Side-chain replacements in a minibinder against a STAS/SEC14 domain-containing protein

The starting design was a helical minibinder of 87 residues that lay with its second and third helices against a STAS/SEC14 domain-containing protein from a Marinilabiliales bacterium. All structures and effects on binding were evaluated by computation, and none was measured.

Target sequence: MIEKRKDEFGEYLFVKSNSMVNIEDMIAGIQYLENDNSLPRKLRIIEDARSAEVNFSPIDTSELSEHMHKVALKYDYIKHAVIHSNPRNTAMAMLVQKNKKDQNYFLEVFSTFEGAIHWLKNS

Starting binder sequence: NIKDEIKKLLKLISKLSPETREDSLEVLVDMLEFLIETFEEKKKYEEEEEVEEEMEETLSKMAKYFVNYLENSDEEKVKEFAKNLKQ

Backbone model:
């Protein structure tokens, strides 16, 4: 589920991820960002993934990171806050998070919505 | 460096009440077990030097994640944080 929301700094996307999420689902989400021409060039995303069961191999994290890098070239930047409620999914997000030089896709993991929105406001 | 970050993390955890400390350590161990399994699997398909660099970077992110939370929260929030990460 994807919903456009607004805060004092402008528009952001709220994404709620539920049930089973595999690598194909993740790539489809990235393709949405790639194909939608109405999104802000300074893109801010909050993903609530606390109800998601992540079902893809850790090996796939490199592939996912490459897709994230490619789509970010379309934007000035993407700031993506993801919220997880279990240790494995939190660690998985950290694996997906690549801090390569010249990256425009900034992924950060949080345990609460309050932490995620705070980061988007202050970063 | 990663060694200093881990030392700082362990020091912060050691100051928590026994119950909150135990919960926080359990979360940390679960994340480490997952990462260890992941990097051992990655070594089957990727160059060892690249995997080691990724491992150090990921462990640094994990340490910073916990340190940031522990430094900016009181004990009640830390207890809730560990509870939220446990299932």
């Amino acid at each position: 589920m994807i919903e456009k929301r607004k805060d004092e700094f402008g528009e952001y996307l709220f994404v709620k991820s539920n049930s089973m999420v595999n690598i194909e689902d993740m790539i489809a989400g990235i393709q949405y960002l790639e194909n939608d021409n109405s999104l802000p060039r300074k893109l801010r995303i909050i993903e609530d993934a606390r109800s998601a069961e992540v079902n893809f191999s850790p090996i796939d994290t490199s592939e996912l990171s490459e897709h994230m890098h490619k789509v970010a070239l379309k934007y000035d930047y993407i700031k993506h806050a993801v919220i997880h409620s279990n240790p494995r999914n939190t660690a998985m997000a950290m694996l997906v998070q690549k801090n390569k030089k010249d990256q425009n896709y900034f992924l950060e993991v949080f345990s609460t919505f309050e932490g995620a929105i705070h980061w988007l406001k202050n970063s | 460096n990663i060694k200093d970050e881990i030392k700082k993390l362990l020091k912060l955890i050691s100051k928590l009440s026994p119950e909150t400390r135990e919960d926080s350590l359990e979360v940390l161990v679960d994340m480490l077990e997952f990462l260890i399994e992941t990097f051992e699997e990655k070594k089957k398909y990727e160059e060892e030097e690249e995997v080691e660099e990724e491992m150090e970077e990921t462990l640094s992110k994990m340490a910073k994640y916990f340190v940031n939370y522990l430094e900016n929260s009181d004990e009640e929030k830390v207890k809730e944080f560990a509870k939220n990460l446990k299932q």

On binder helix 2, Met31, Phe34 and Leu35 covered the largely nonpolar face of a target helix running from Pro87 to Leu95. Helix 3 gathered Thr58, Met62 and Tyr65 around the target's Met94, and salt bridges flanked the patch. This design served as the first lead.

The first mutant had phenylalanine in place of Met31 and lysine in place of Phe34, and was predicted to bind far worse. It could not be placed reliably on the target. Both original residues had rested on the target's Ala91 and its neighbors, where a rigid ring might crowd and a charge would be costly to bury.

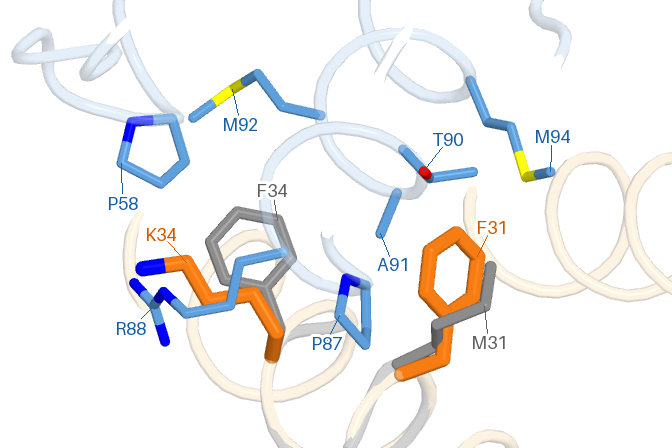
Phe31 and Lys34 laid onto the earlier pose near target Pro87, Ala91 and Met94, with old side chains gray, new ones orange and target residues blue. These views use one predicted model apiece and draw its polar contacts as dashes; the description keeps to bonds found in a majority of the models.

With valine in place of Glu37 and isoleucine in place of Glu54, predicted affinity decreased sharply. The glutamates had formed salt bridges with target Arg88 and Lys98, respectively. Nonpolar side chains cannot supply these, which may explain why no dependable pose emerged.

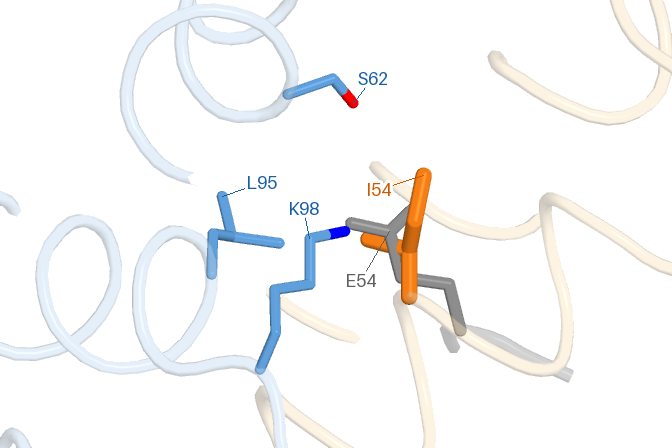
Ile54 laid onto the earlier pose near target Ser62, Leu95 and Lys98.

Leucine in place of Lys42, with aspartate in place of Glu54, was computed to be highly unfavorable. The binding mode became uncertain. Lys42 had only grazed the target around Pro58, while aspartate, though still acidic, may have been too short to reach target Lys98.

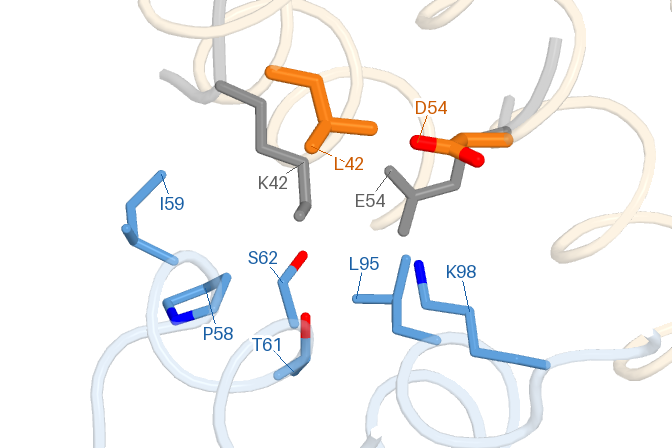
Leu42 and Asp54 laid onto the earlier pose near target Pro58 and Lys98.

A mutant with tyrosine in place of Val27 and phenylalanine in place of Met62 was predicted to bind worse. The original residues had touched target Pro87 and Met94, respectively. Aromatic rings may have been too bulky there, although no trustworthy pose was available to show it.

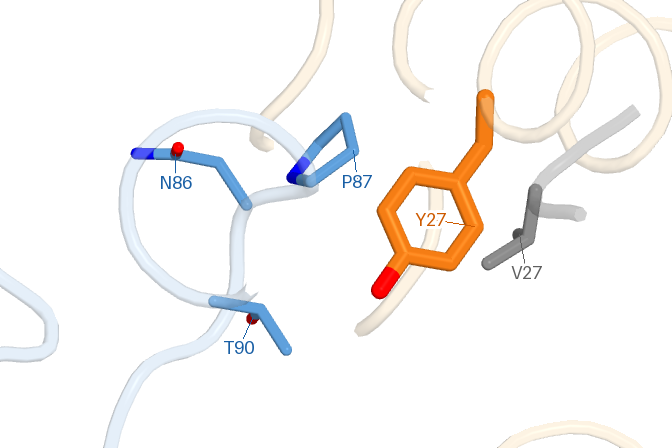
Tyr27 beside target Asn86, Pro87 and Thr90.

Glutamate in place of Met31 and tryptophan in place of Phe81 were predicted to impair binding severely. Placement was again uncertain. A carboxylate seemed ill suited to the methionine's mostly nonpolar site, but the larger ring, where Phe81 had met target Ser111, could also have contributed.

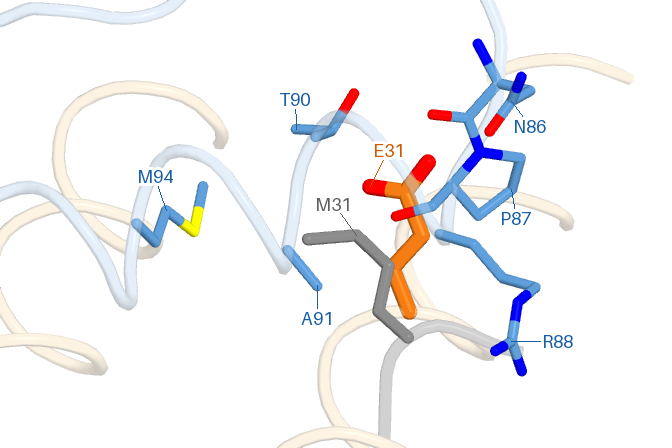
Glu31 laid onto the earlier pose near target Pro87, Thr90, Ala91 and Met94.

With alanine in place of Thr38 and valine in place of Tyr69, predicted affinity increased greatly, and this mutant became the current lead. Threonine had touched target Pro58 and Leu95, whereas alanine touched only Pro58. A smaller residue with no hydroxyl to bury may have let the helix seat better. Position 69 had no persistent target contact before or after, but an indirect effect could not be excluded.

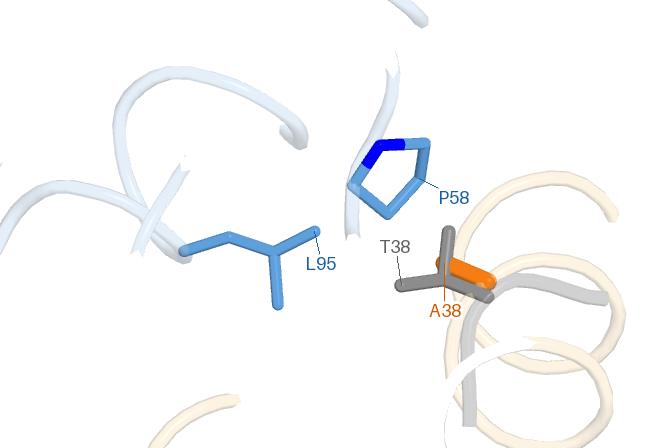
Ala38 near target Pro58 and Leu95.

Isoleucine in place of Asp30, with methionine in place of Leu70, was predicted to improve binding, and both were carried into the current lead. Position 30 stayed against target Pro87, whose nonpolar ring plausibly suited isoleucine better than a carboxylate. Neither residue at position 70 engaged the target steadily. The predicted gain came even though binder Phe34 lost contact with target Pro58 and Leu95.

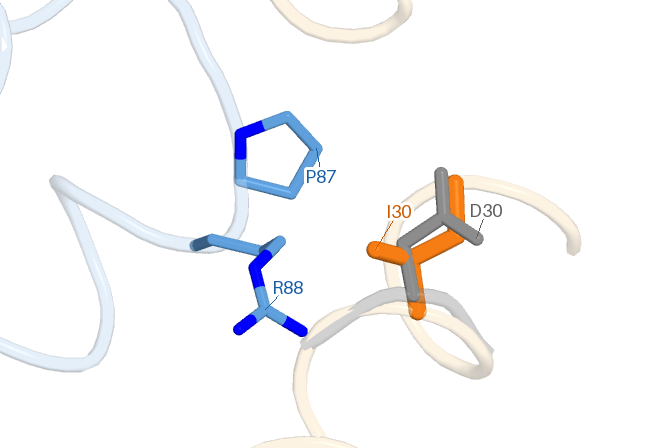
Ile30 beside target Pro87 and Arg88.

Glutamine in place of Val27 and leucine in place of Lys61 were computed to be unfavorable. Glutamine scarcely reached target Pro87, on which valine had rested. Leucine lay against target Gln97 and Lys98 but gave up the lysine's hydrogen bonds to the backbone of Met94 and Gln97. Elsewhere, binder Glu54 gained packing against target Lys98, and binder Leu85 parted from target Asn86.

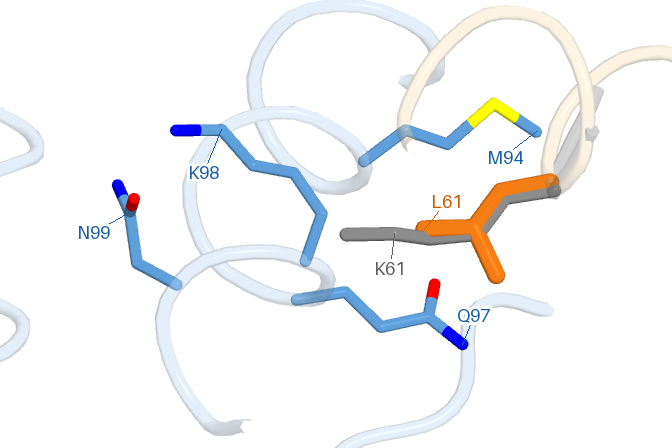
Leu61 near target Met94, Gln97 and Lys98.

Predicted affinity decreased with leucine in place of both Lys42 and Lys61. In the current lead, Lys42 hydrogen-bonded to target Thr61 and the backbone of Pro58, whereas leucine simply touched target Ile59. Position 61 again lost its backbone bonds. These losses apparently outweighed the removal of a positive charge near target Lys98 and the return of binder Phe34 to target Leu95.

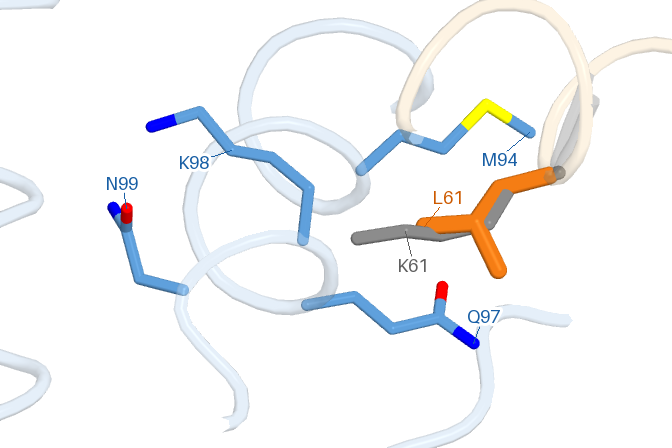
Leu61 alongside target Met94, Gln97, Lys98 and Asn99.

The mutant with isoleucine in place of Met31 and phenylalanine in place of Met62 was predicted to bind much worse. Met31 had spanned target Pro87, Thr90, Ala91 and Met94, but the shorter, branched isoleucine reached only Pro87. Phenylalanine kept the contact with target Met94, which pointed to position 31 without isolating it.

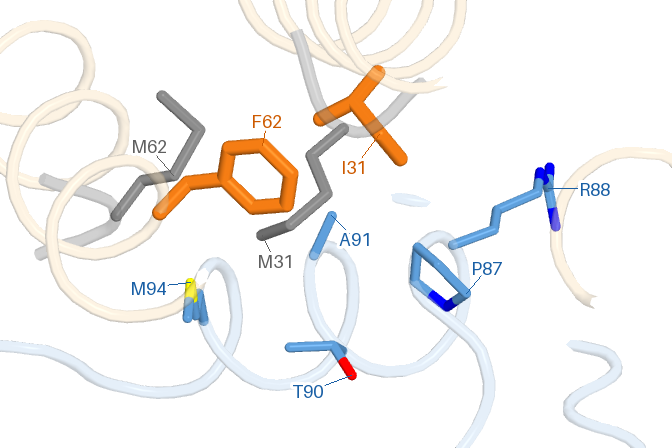
Ile31 and Phe62 near target Pro87, Ala91 and Met94.

Tyrosine in place of Met31, with isoleucine in place of Leu35, was computed to be strongly unfavorable. The binder adopted a different pose, with Tyr31 on target Leu95 and position 35 moved from target Ala91 and Leu95 to Met94. The new shapes probably did not fit the original arrangement.

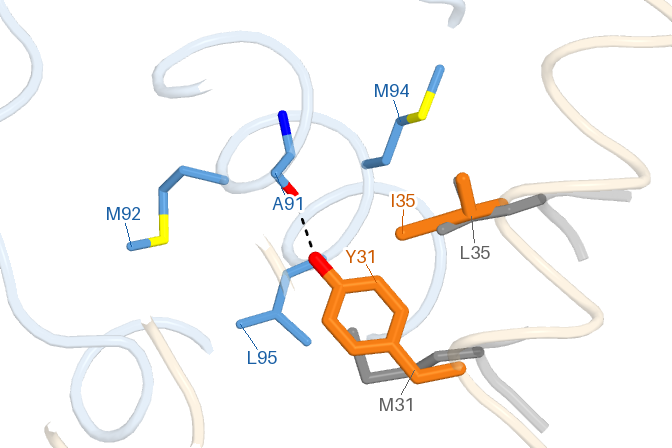
Tyr31 and Ile35 near target Met94 and Leu95, with the old binder laid onto the new pose.

With tryptophan in place of Met31 and isoleucine in place of Leu35, predicted affinity decreased steeply. No credible pose was found. The result was consistent with a site that needed methionine's slender, flexible chain, although branching at position 35 may also have mattered.

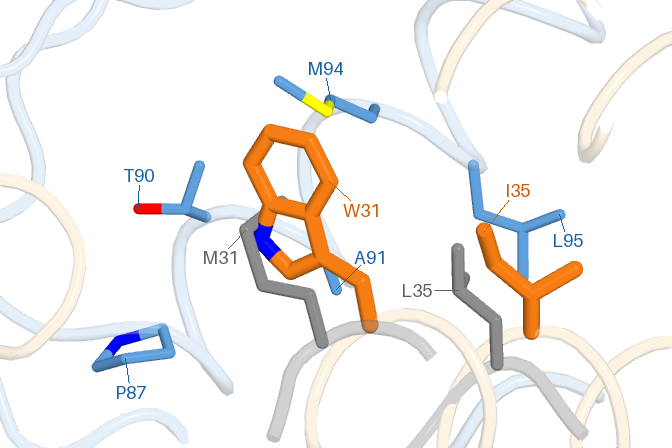
Trp31 and Ile35 near target Pro87, Ala91 and Leu95.

Tryptophan in place of Tyr45 and proline in place of Glu46 were predicted to impair binding greatly. Either ring at position 45 lay against target Ile59. Proline, however, removed the hydrogen bond from Glu46 to target Ser62 and may have constrained the loop after binder helix 2.

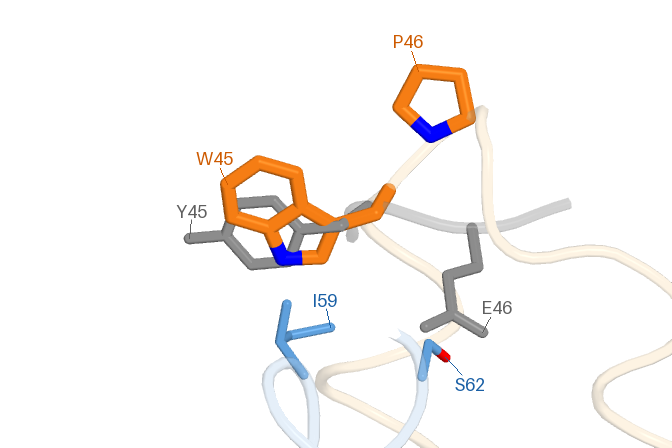
Trp45 and Pro46 near target Ile59 and Ser62.

A mutant carrying valine in place of Thr58 and leucine in place of Lys61 was predicted to bind far worse. Valine kept the threonine's contact with target Met94 and added Leu95 and Lys98. The broader packing brought no net benefit, perhaps because position 61 no longer bonded to the target backbone.

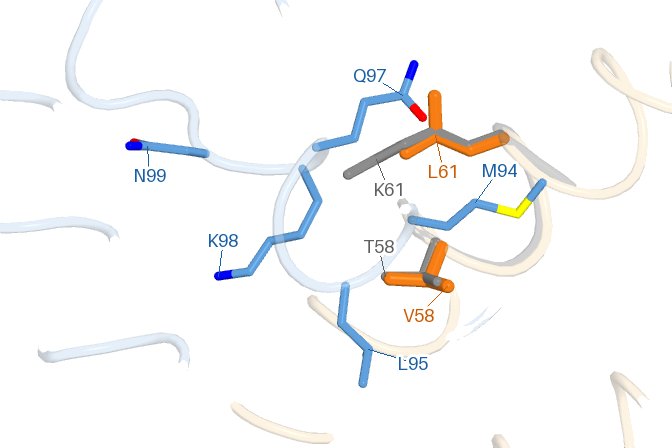
Val58 and Leu61 near target Met94, Leu95, Gln97 and Lys98.

Valine in place of Ala38, with tryptophan in place of Glu41, was computed to be very unfavorable. Ala38 and Glu41 had sat against target Pro58 and Ile59, respectively, and the mutant had no well-defined pose. Crowding was a plausible cause, in keeping with the earlier result for alanine.

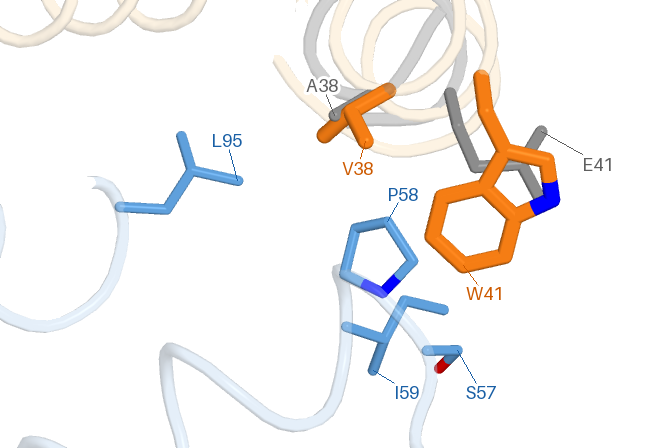
Val38 and Trp41 near target Pro58, Ile59 and Leu95.

With lysine in place of Glu54 and leucine in place of Lys61, predicted affinity decreased greatly. The binder shifted, bringing Lys54 to target His84, Thr90 and Ser111, and Leu61 to target Pro87 and Arg88. Reversing the charge opposite target Lys98 while removing the nearby backbone bonds probably undermined the original pose.

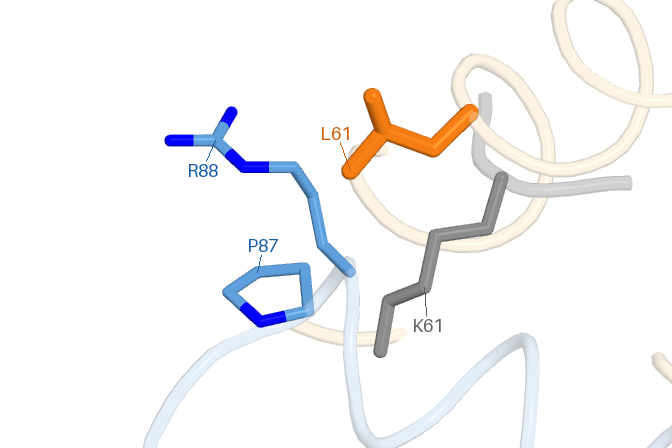
Leu61 near target Pro87 and Arg88, with the old binder laid onto the new pose.

The best design overall thus carried Ile30, Ala38, Val69 and Met70. Its interface was modelled with confidence, and it was predicted to bind far better than the starting design.

Final binder sequence: NIKDEIKKLLKLISKLSPETREDSLEVLVIMLEFLIEAFEEKKKYEEEEEVEEEMEETLSKMAKYFVNVMENSDEEKVKEFAKNLKQ

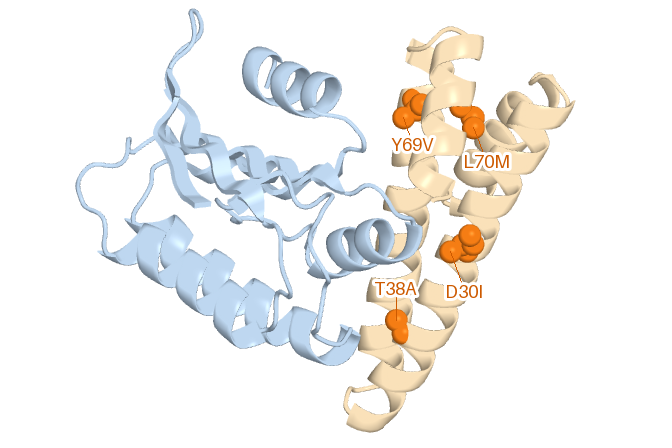
The final complex, with the target pale blue, the binder pale orange and side chains that differ from the start as orange spheres.

Because replacements came in pairs, preferences at single positions remained inferences. The predictions favored a nonpolar binder face over the target helix from Pro87 to Leu95, with flexible methionine at 31 and 62, Phe34, Leu35 and Tyr65 alongside, and aliphatic residues at 27 and 30. Opposite target Pro58, they favored a small residue at 38. Around this core they favored polar partners: Lys61 for the backbone of target Met94 and Gln97, Glu54 for target Lys98, Lys42 for target Pro58 and Thr61, and Glu46 for target Ser62. They disfavored charge or added bulk in the core, and the exchange of these polar partners for nonpolar packing.